The starting design is an 82-residue minibinder with three helices and a long acidic loop, and it lays its second helix across the strands of its target, an Activator of Hsp90 ATPase homologue 1/2-like C-terminal domain-containing protein from a Candidatus Lokiarchaeota archaeon. All structures and binding outcomes here are computed predictions, not measurements.

Target sequence: MPKIAGNIKIETNPEKIYNILTDGEQTVKWNPIVNEITVLEEHKYLLKSTIGDMTINKIESVKDVYIKWRMEQSDLHSMGYILEEKLPISKVELWVEFEDKKFKKQFKEAANLTLEGLKKYIDYIEAGGNILEYKKQ

Starting design: MIDYEGMSEEELEERLFEASDRLIERYFDENEDEDEDEDYDEDDEDFAEYFRARVIRSIRERFERTGDPELLRALLRIIAEQ

Folding the sequences together gives this model.
């Protein structure tokens, strides 16, 4: 099964990153590839995104360390975030598994945009920004 | 192979750290540079094991800092997982 990964460094603690990542409803606020999100159940969401519509379900997590999502109705199969504390920064790694390797470039680009969006959002919060006024780019 | 049932928490911690040491050593050198040329190829059978080892290392480091018993239980689950 084809796979890609990316990483980014964010000047904050893993607790803050984890709390943002595990809050599926918040995702539309910071993730540039996500256009809409609908809560289906606890830990289960319908996403409308630039890479297609899909259902995502949080299937595994360890607080402040990692989260794994399972995707359905998409070429994306699963994805996960791994958090490592490297004070004063945290390293965030995003890995993605998918079915058809022809999407590798598209999904790598989406993963990089996701990581960059996450960093911008958190950097804004750390600088004292008002999250009600945040506009993702 | 080691049955962790009936172990004290201290002995369980020791066994899990011994097991995780072997996994970490397999994928991370003492002179590790993590910012190498990372072209993720199609023949990435080590890919999942590498990220599993990354998770194990992160849980262990956080447990050493916090002492949170939930992290020790998470470490046990992940190490016992194939």
């Amino acid at each position: 099964m084809p796979k890609i990964a990316g990483n980014i460094k964010i000047e904050t603690n893993p607790e803050k990153i984890y709390n943002i990542l595990t809050d599926g409803e918040q995702t539309v606020k910071w993730n540039p590839i996500v256009n809409e999100i609908t809560v289906l159940e606890e830990h289960k969401y319908l996403l409308k995104s630039t890479i297609g519509d899909m259902t995502i379900n949080k299937i595994e997590s360890v607080k402040d360390v990692y989260i794994k999502w399972r995707m359905e109705q998409s070429d994306l199969h699963s994805m996960g975030y791994i958090l490592e504390e490297k004070l004063p920064i945290s390293k965030v790694e995003l890995w993605v598994e998918f079915e058809d390797k022809k999407f590798k470039k598209q999904f790598k680009e989406a993963a990089n945009l996701t990581l960059e969006g996450l960093k911008k959002y958190i950097d804004y919060i750390e600088a004292g920004g008002n999250i009600l006024e945040y506009k993702k780019q | 192979m080691i049955d962790y049932e009936g172990m004290s928490e201290e002995e369980l911690e020791e066994r899990l750290f011994e097991a995780s040491d072997r996994l970490i050593e397999r994928y991370f050198d003492e002179n590790e540079d993590e910012d190498e040329d990372e072209d993720y190829d199609e023949d990435d059978e080590d890919f999942a094991e590498y990220f599993r080892a990354r998770v194990i290392r992160s849980i262990r480091e956080r447990f050493e800092r916090t002492g949170d018993p939930e992290l020790l239980r998470a470490l046990l689950r992940i190490i016992a997982e194939q």

Along helix 2, binder F47, F51, V55 and I59 cover a largely nonpolar strip formed by target W95, I82, Y66, V62 and V65. Beside it, binder R54, R57, R62 and R65 pair with the target's acidic E93, E84, D64 and E85. The binder's loop places Y40 against target A5, and helix 3 brings A74 to target V62. The best design so far, initially this one, is called the parent sequence.

Round 1 makes Y40->H + I59->Y, and predicted binding is far weaker. The variant cannot be placed reliably, so its contacts are unknown. In the parent sequence, binder Y40 rests on target A5 and I59 fits against target V62 and V65. Histidine offers less nonpolar surface and tyrosine may crowd the valines, but either could be responsible. Both are dropped.

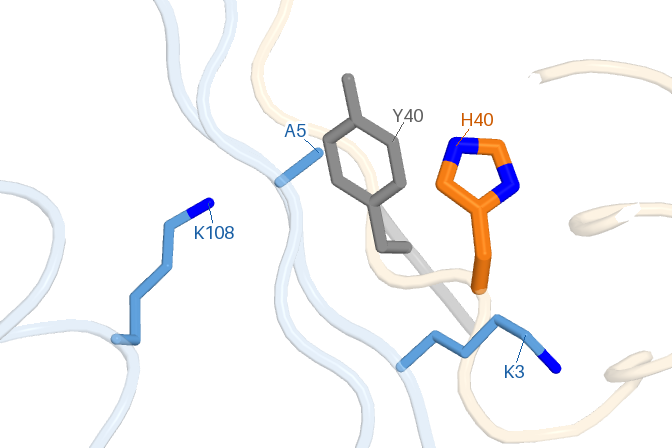
Y40->H near target K3, A5 and K108, with the old side chain gray, the new one orange and target residues blue. Each close-up shows one of several predicted models, with close polar atoms joined by dashes; a bond that most other predictions lack is treated as absent in the text.

Round 2, F47->Q + R54->W + R57->Y, greatly underperforms in silico and is discarded. No dependable complex emerges. Binder F47 had covered target K3 and W95, while R54 bridged to target E84 and E93 and R57 to E84. Neutral aromatics cannot form those salt bridges, so stripping positive charge from beside the glutamates is a plausible cause.

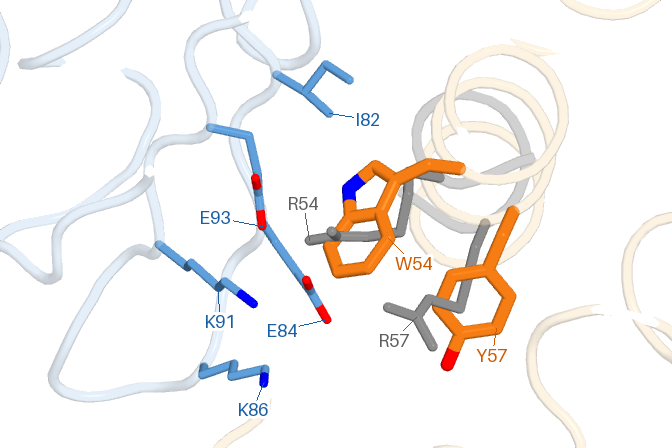
R54->W + R57->Y beside target I82, E84, K86, K91 and E93.

With D35->P + Y40->F + R62->K, round 3 scores below the parent sequence, which stays. In the binder's loop, proline gives up the salt bridge to target K9, and F40 only grazes target A5 and K108. On helix 2, K62 keeps the pairing with target D64 but loses E85, and S58 loses its hydrogen bond to the target L83 backbone. The thinner polar network may explain the decline.

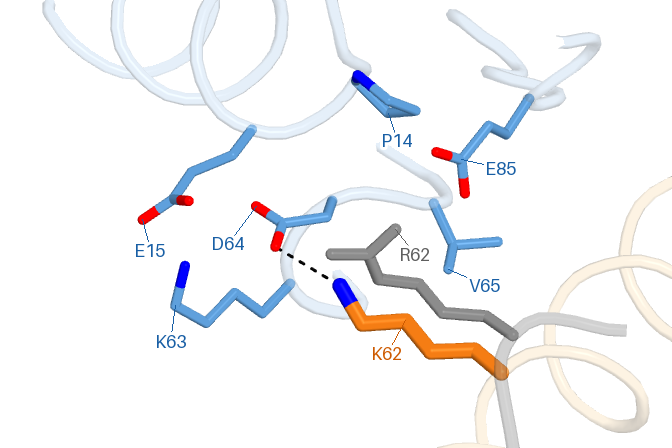
R62->K among target P14, E15, K63, D64, V65 and E85.

Round 4 brings R54->K + V55->I and is predicted to improve binding. Binder K54 keeps the salt bridge to target E93 but lets go of E84 and I82. I55 touches target Y66 and I82 as valine did, and its extra carbon may fill that nonpolar site more fully. Binder E42 also reaches target K101. Neither change can be credited alone, and both enter the parent sequence.

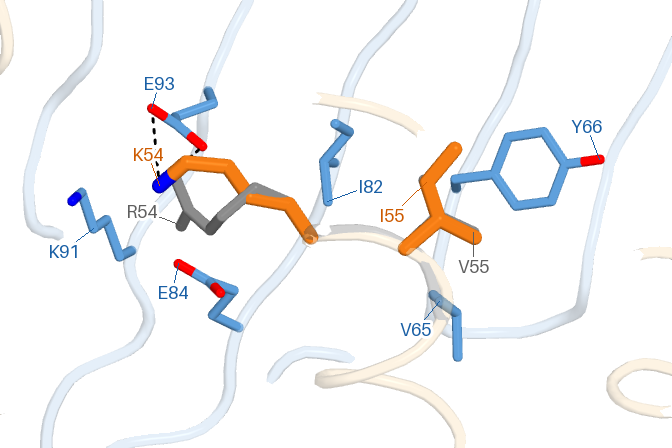
R54->K + V55->I with target V65, Y66, I82, E84, K91 and E93.

In round 5, E32->Q + S58->P + E61->L is predicted to bind worse and is set aside. Binder position 32 stays off the target, and L61 only skims target E84 and E85. P58 leans on target E84 but cannot make serine's hydrogen bond to L83. Proline tends to bend a helix, which could explain why binder R57 loses its bridge to target E84 and F51 leaves target A5.

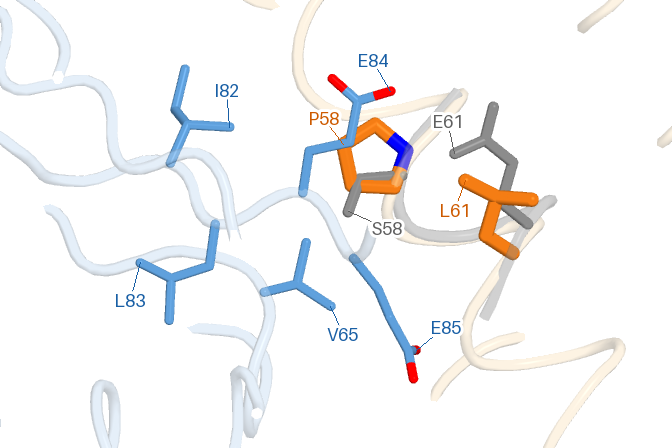
S58->P + E61->L near target V65, I82, L83, E84 and E85.

Round 6 tries D43->N + R62->Y + R65->H, which scores far below the parent sequence and is not kept. Its position on the target is uncertain. Binder D43 was peripheral, but R62 had bridged to target E15, D64 and E85, and R65 to E85. Tyrosine is neutral and histidine mostly so, and removing both charges together probably leaves this acidic cluster poorly matched.

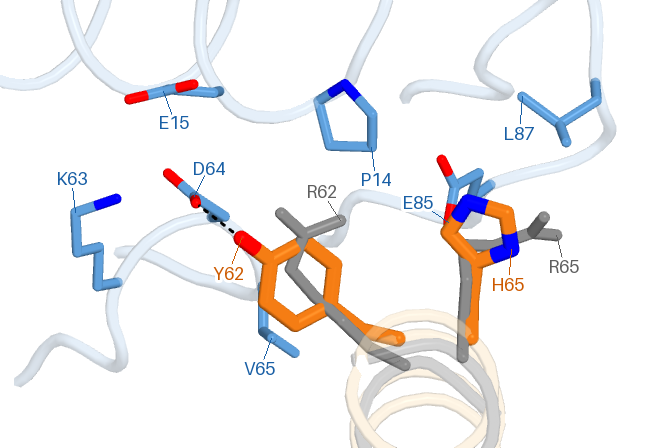
R62->Y + R65->H facing target P14, E15, K63, D64, V65, E85 and L87.

For D37->N + R77->K + I78->L in round 7, predicted binding is essentially unchanged. Binder N37 settles against target G6, where aspartate had brushed N7. On helix 3, K77 and L78 lose faint contacts around target V62. These conservative swaps at the rim appear to matter little, and the parent sequence stands.

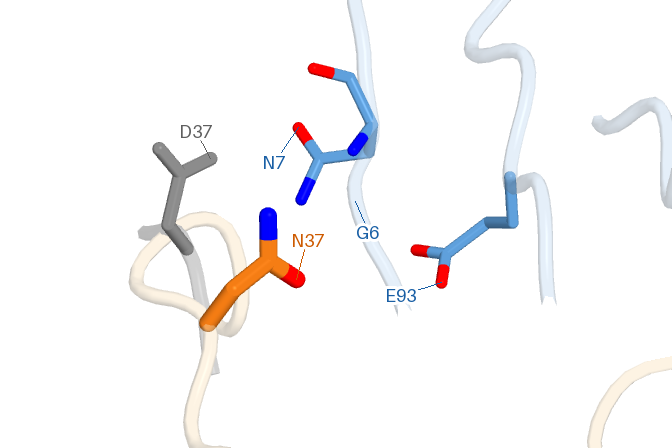
D37->N near target G6, N7 and E93.

Round 8, Y40->P + K54->P + L71->R, is predicted to impair binding severely and is discarded. No reliable binding arrangement is found. Binder Y40 and L71 had touched the target only lightly, whereas K54 paired with target E93. Proline at 54 removes that charge and probably distorts helix 2, although the other changes may contribute.

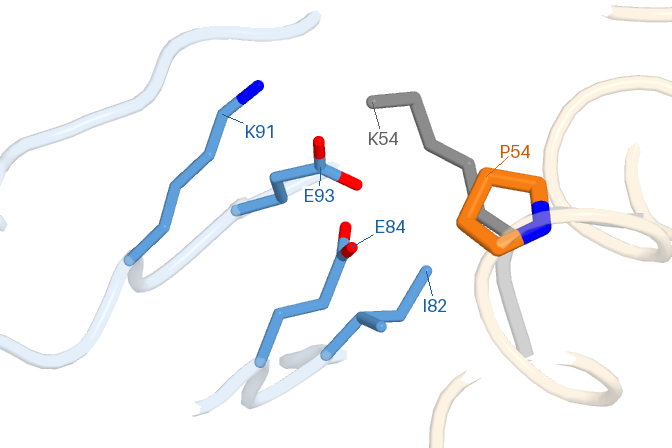
K54->P beside target I82, E84, K91 and E93.

Round 9 pairs L23->Y + R62->H and underperforms in silico, so the parent sequence remains. Position 23, on binder helix 1, makes no lasting target contact with either side chain. Binder H62 lies against target P14, D64 and V65, but arginine's salt bridges to E15, D64 and E85 vanish with no hydrogen bonds in their place. That uncompensated loss may be the cost.

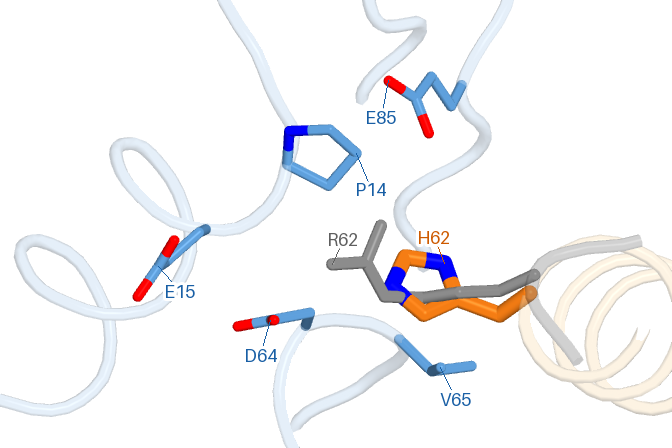
R62->H among target P14, E15, D64, V65 and E85.

With S58->A + R62->H + L76->A in round 10, predicted binding is stronger. Here binder H62 hydrogen-bonds to target D64 and E85. A58 gives up serine's bond to target L83 and touches the surface lightly, while A76 stays off the interface. New salt bridges join binder K54, R65 and R77 to target E84, E15 and E60, respectively. Given round 9, histidine's value seems to depend on context, and the small, helix-favoring A58 may let it seat differently. All three changes are carried forward.

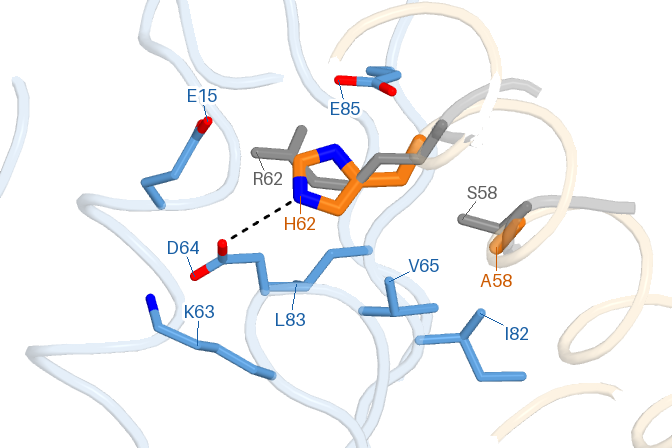
R62->H + S58->A with target E15, K63, D64, V65, I82, L83 and E85.

Round 11 introduces E42->W + A58->G + E61->D and is predicted to bind much worse. In the binder's loop, W42 loses glutamate's salt bridge to target K104 and scarcely meets K3. G58 retains only a faint touch on target V65, D61 falls out of contact, and H62 loses its hydrogen bonds to target D64 and E85. Glycine and aspartate both favor helices less than the residues they replace, so helix 2 may loosen. None is kept.

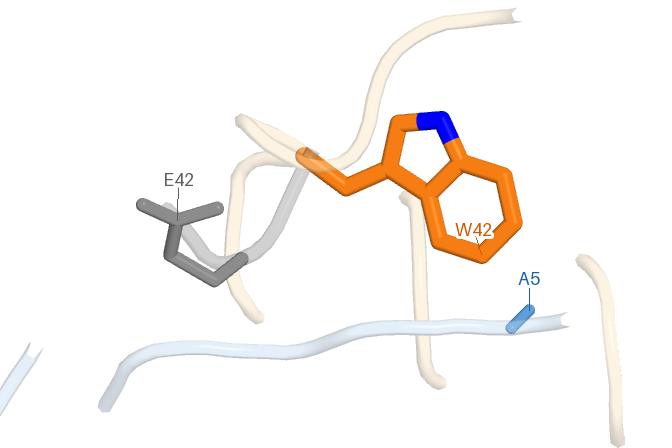
E42->W near target A5, with the old binder laid onto the new pose.

Round 12, R26->K + Y40->F + E61->I, outperforms the parent sequence in silico and replaces it. Binder position 26 remains away from the target. F40 rests on target A5 and makes a backbone hydrogen bond with K104, where tyrosine had no lasting contact. I61 lies along target E84 and E85, removing a negative charge from beside them. These gains plausibly outweigh losses elsewhere, including binder K54's bridge to target E84. F40 also appeared in round 3, so it is no guarantee by itself.

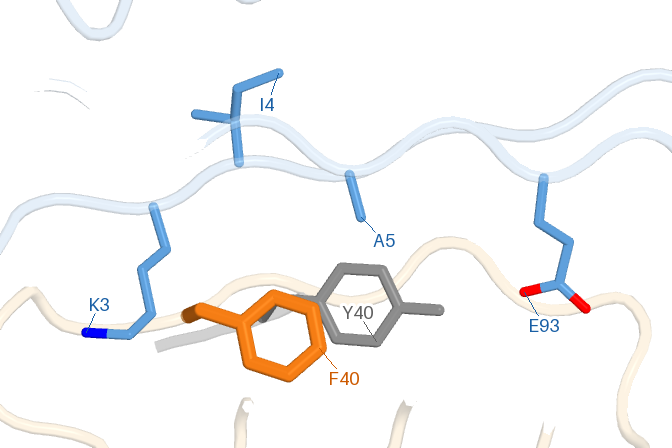
Y40->F near target K3, I4, A5 and E93.

In round 13, L23->Y + F51->Q + I61->R scores about level with the parent sequence, which is retained. Binder Y23 again stays off the target. Q51 loses target A5 but keeps I82 and W95 and adds a hydrogen bond to E93, while R61 forms a salt bridge with target E84. The new polar contacts may offset the loss of the aromatic ring.

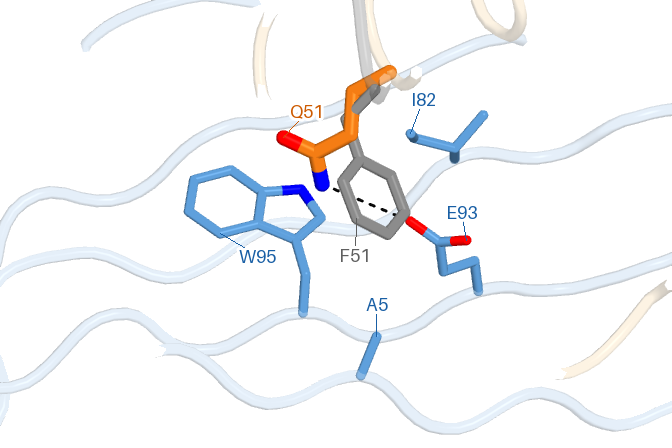
F51->Q with target A5, I82, E93 and W95.

Round 14 makes D44->Q + F47->Q + A74->M, with no clear shift in predicted binding, and is not adopted. Binder Q44 leaves target K3, Q47 gives up target W95 and E97, and M74 meets target V62 as alanine did. Binder F40 and F51 gain contact with target K3, perhaps compensating. F47 appears dispensable here, which points toward the lost arginines as the problem in round 2.

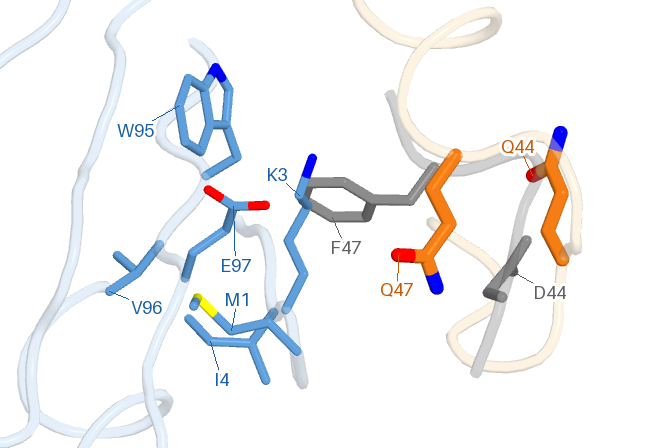
F47->Q + D44->Q near target M1, K3, I4, W95, V96 and E97.

R57->K + A58->R + A74->G, in round 15, scores far below the parent sequence and is dropped. Binder K57 loses the salt bridge to target E84, which R58 takes over. However, binder I61 leaves target E84 and E85, H62 loses its bond to E85, and G74 hardly reaches target V62. A bulky residue at 58 may push this end of helix 2 away, and glycine may weaken helix 3.

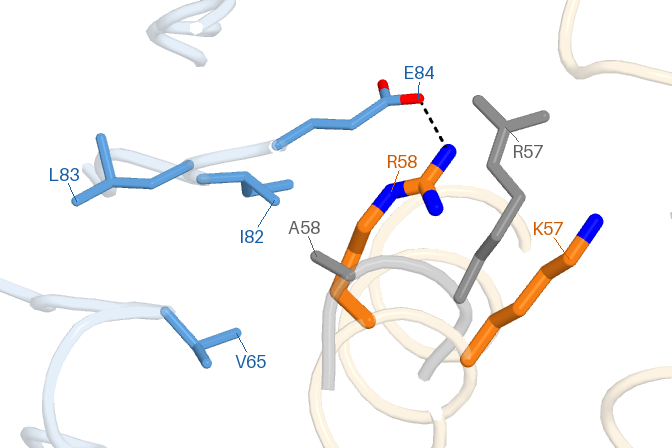
A58->R + R57->K beside target V65, I82, L83 and E84.

Round 16 applies F51->V + I55->Y + I59->S, and predicted binding is weaker, leaving the parent sequence in place. Binder V51 keeps target W95 but loses A5 and I82. Y55 still meets target Y66 and I82, while the small, polar S59 leaves target V62 and only brushes V65. Poorer coverage of the nonpolar strip is the likely cause, despite a new bridge from binder D37 to target K108.

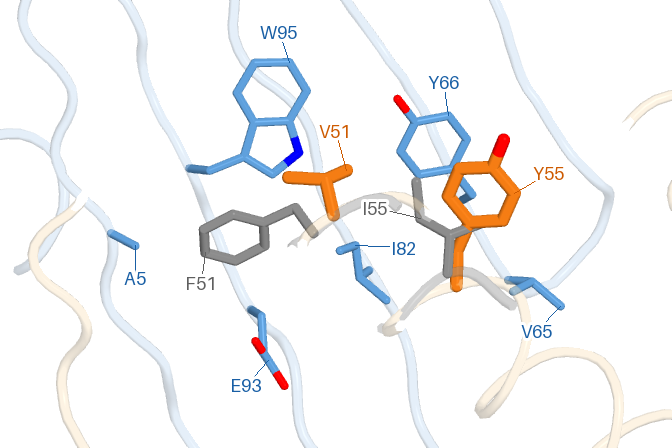
F51->V + I55->Y with target A5, V65, Y66, I82, E93 and W95.

The best design overall comes from round 12 and carries R26->K + Y40->F + R54->K + V55->I + S58->A + E61->I + R62->H + L76->A. It is predicted to bind far better than the starting design, with a confidently modelled interface.

Final design: MIDYEGMSEEELEERLFEASDRLIEKYFDENEDEDEDEDFDEDDEDFAEYFRAKIIRAIRIHFERTGDPELLRALARIIAEQ

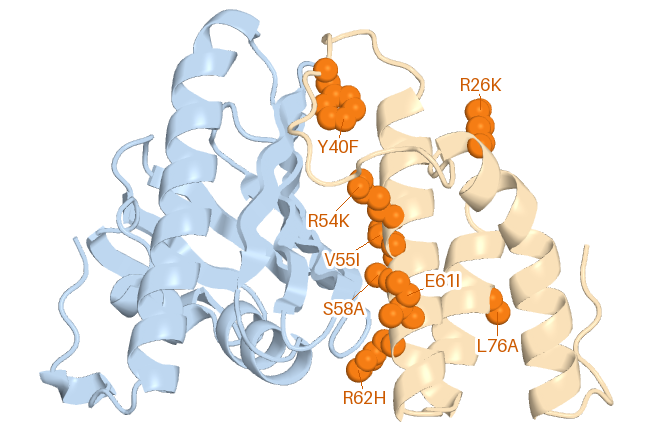
The whole final complex, with the target pale blue, the binder pale orange and side chains that differ from the start as orange spheres.

Against this target, the predictions favor an intact helix 2 with a nonpolar face and a positive or hydrogen-bonding edge. The face uses isoleucine at binder 55 and 59, covering target Y66, I82, V62 and V65, and phenylalanine at 51 over target I82 and W95, though glutamine there is tolerated alongside other changes. Binder 47 seems less critical. The edge uses K54 for target E93, R57 for E84 and R65 for E15 and E85, with binder H62 favored when it can hydrogen-bond to target D64 and E85. The favored design also has a small alanine at binder 58, isoleucine in place of an acid at 61, and F40 anchoring the loop at target A5.

The predictions disfavor variants with proline or glycine in helix 2, a bulky residue at 58, tyrosine or serine at 59, or paired loss of the positive charges at 54 and 57 or at 62 and 65. Because the changes come in groups, these preferences are inferences from combinations.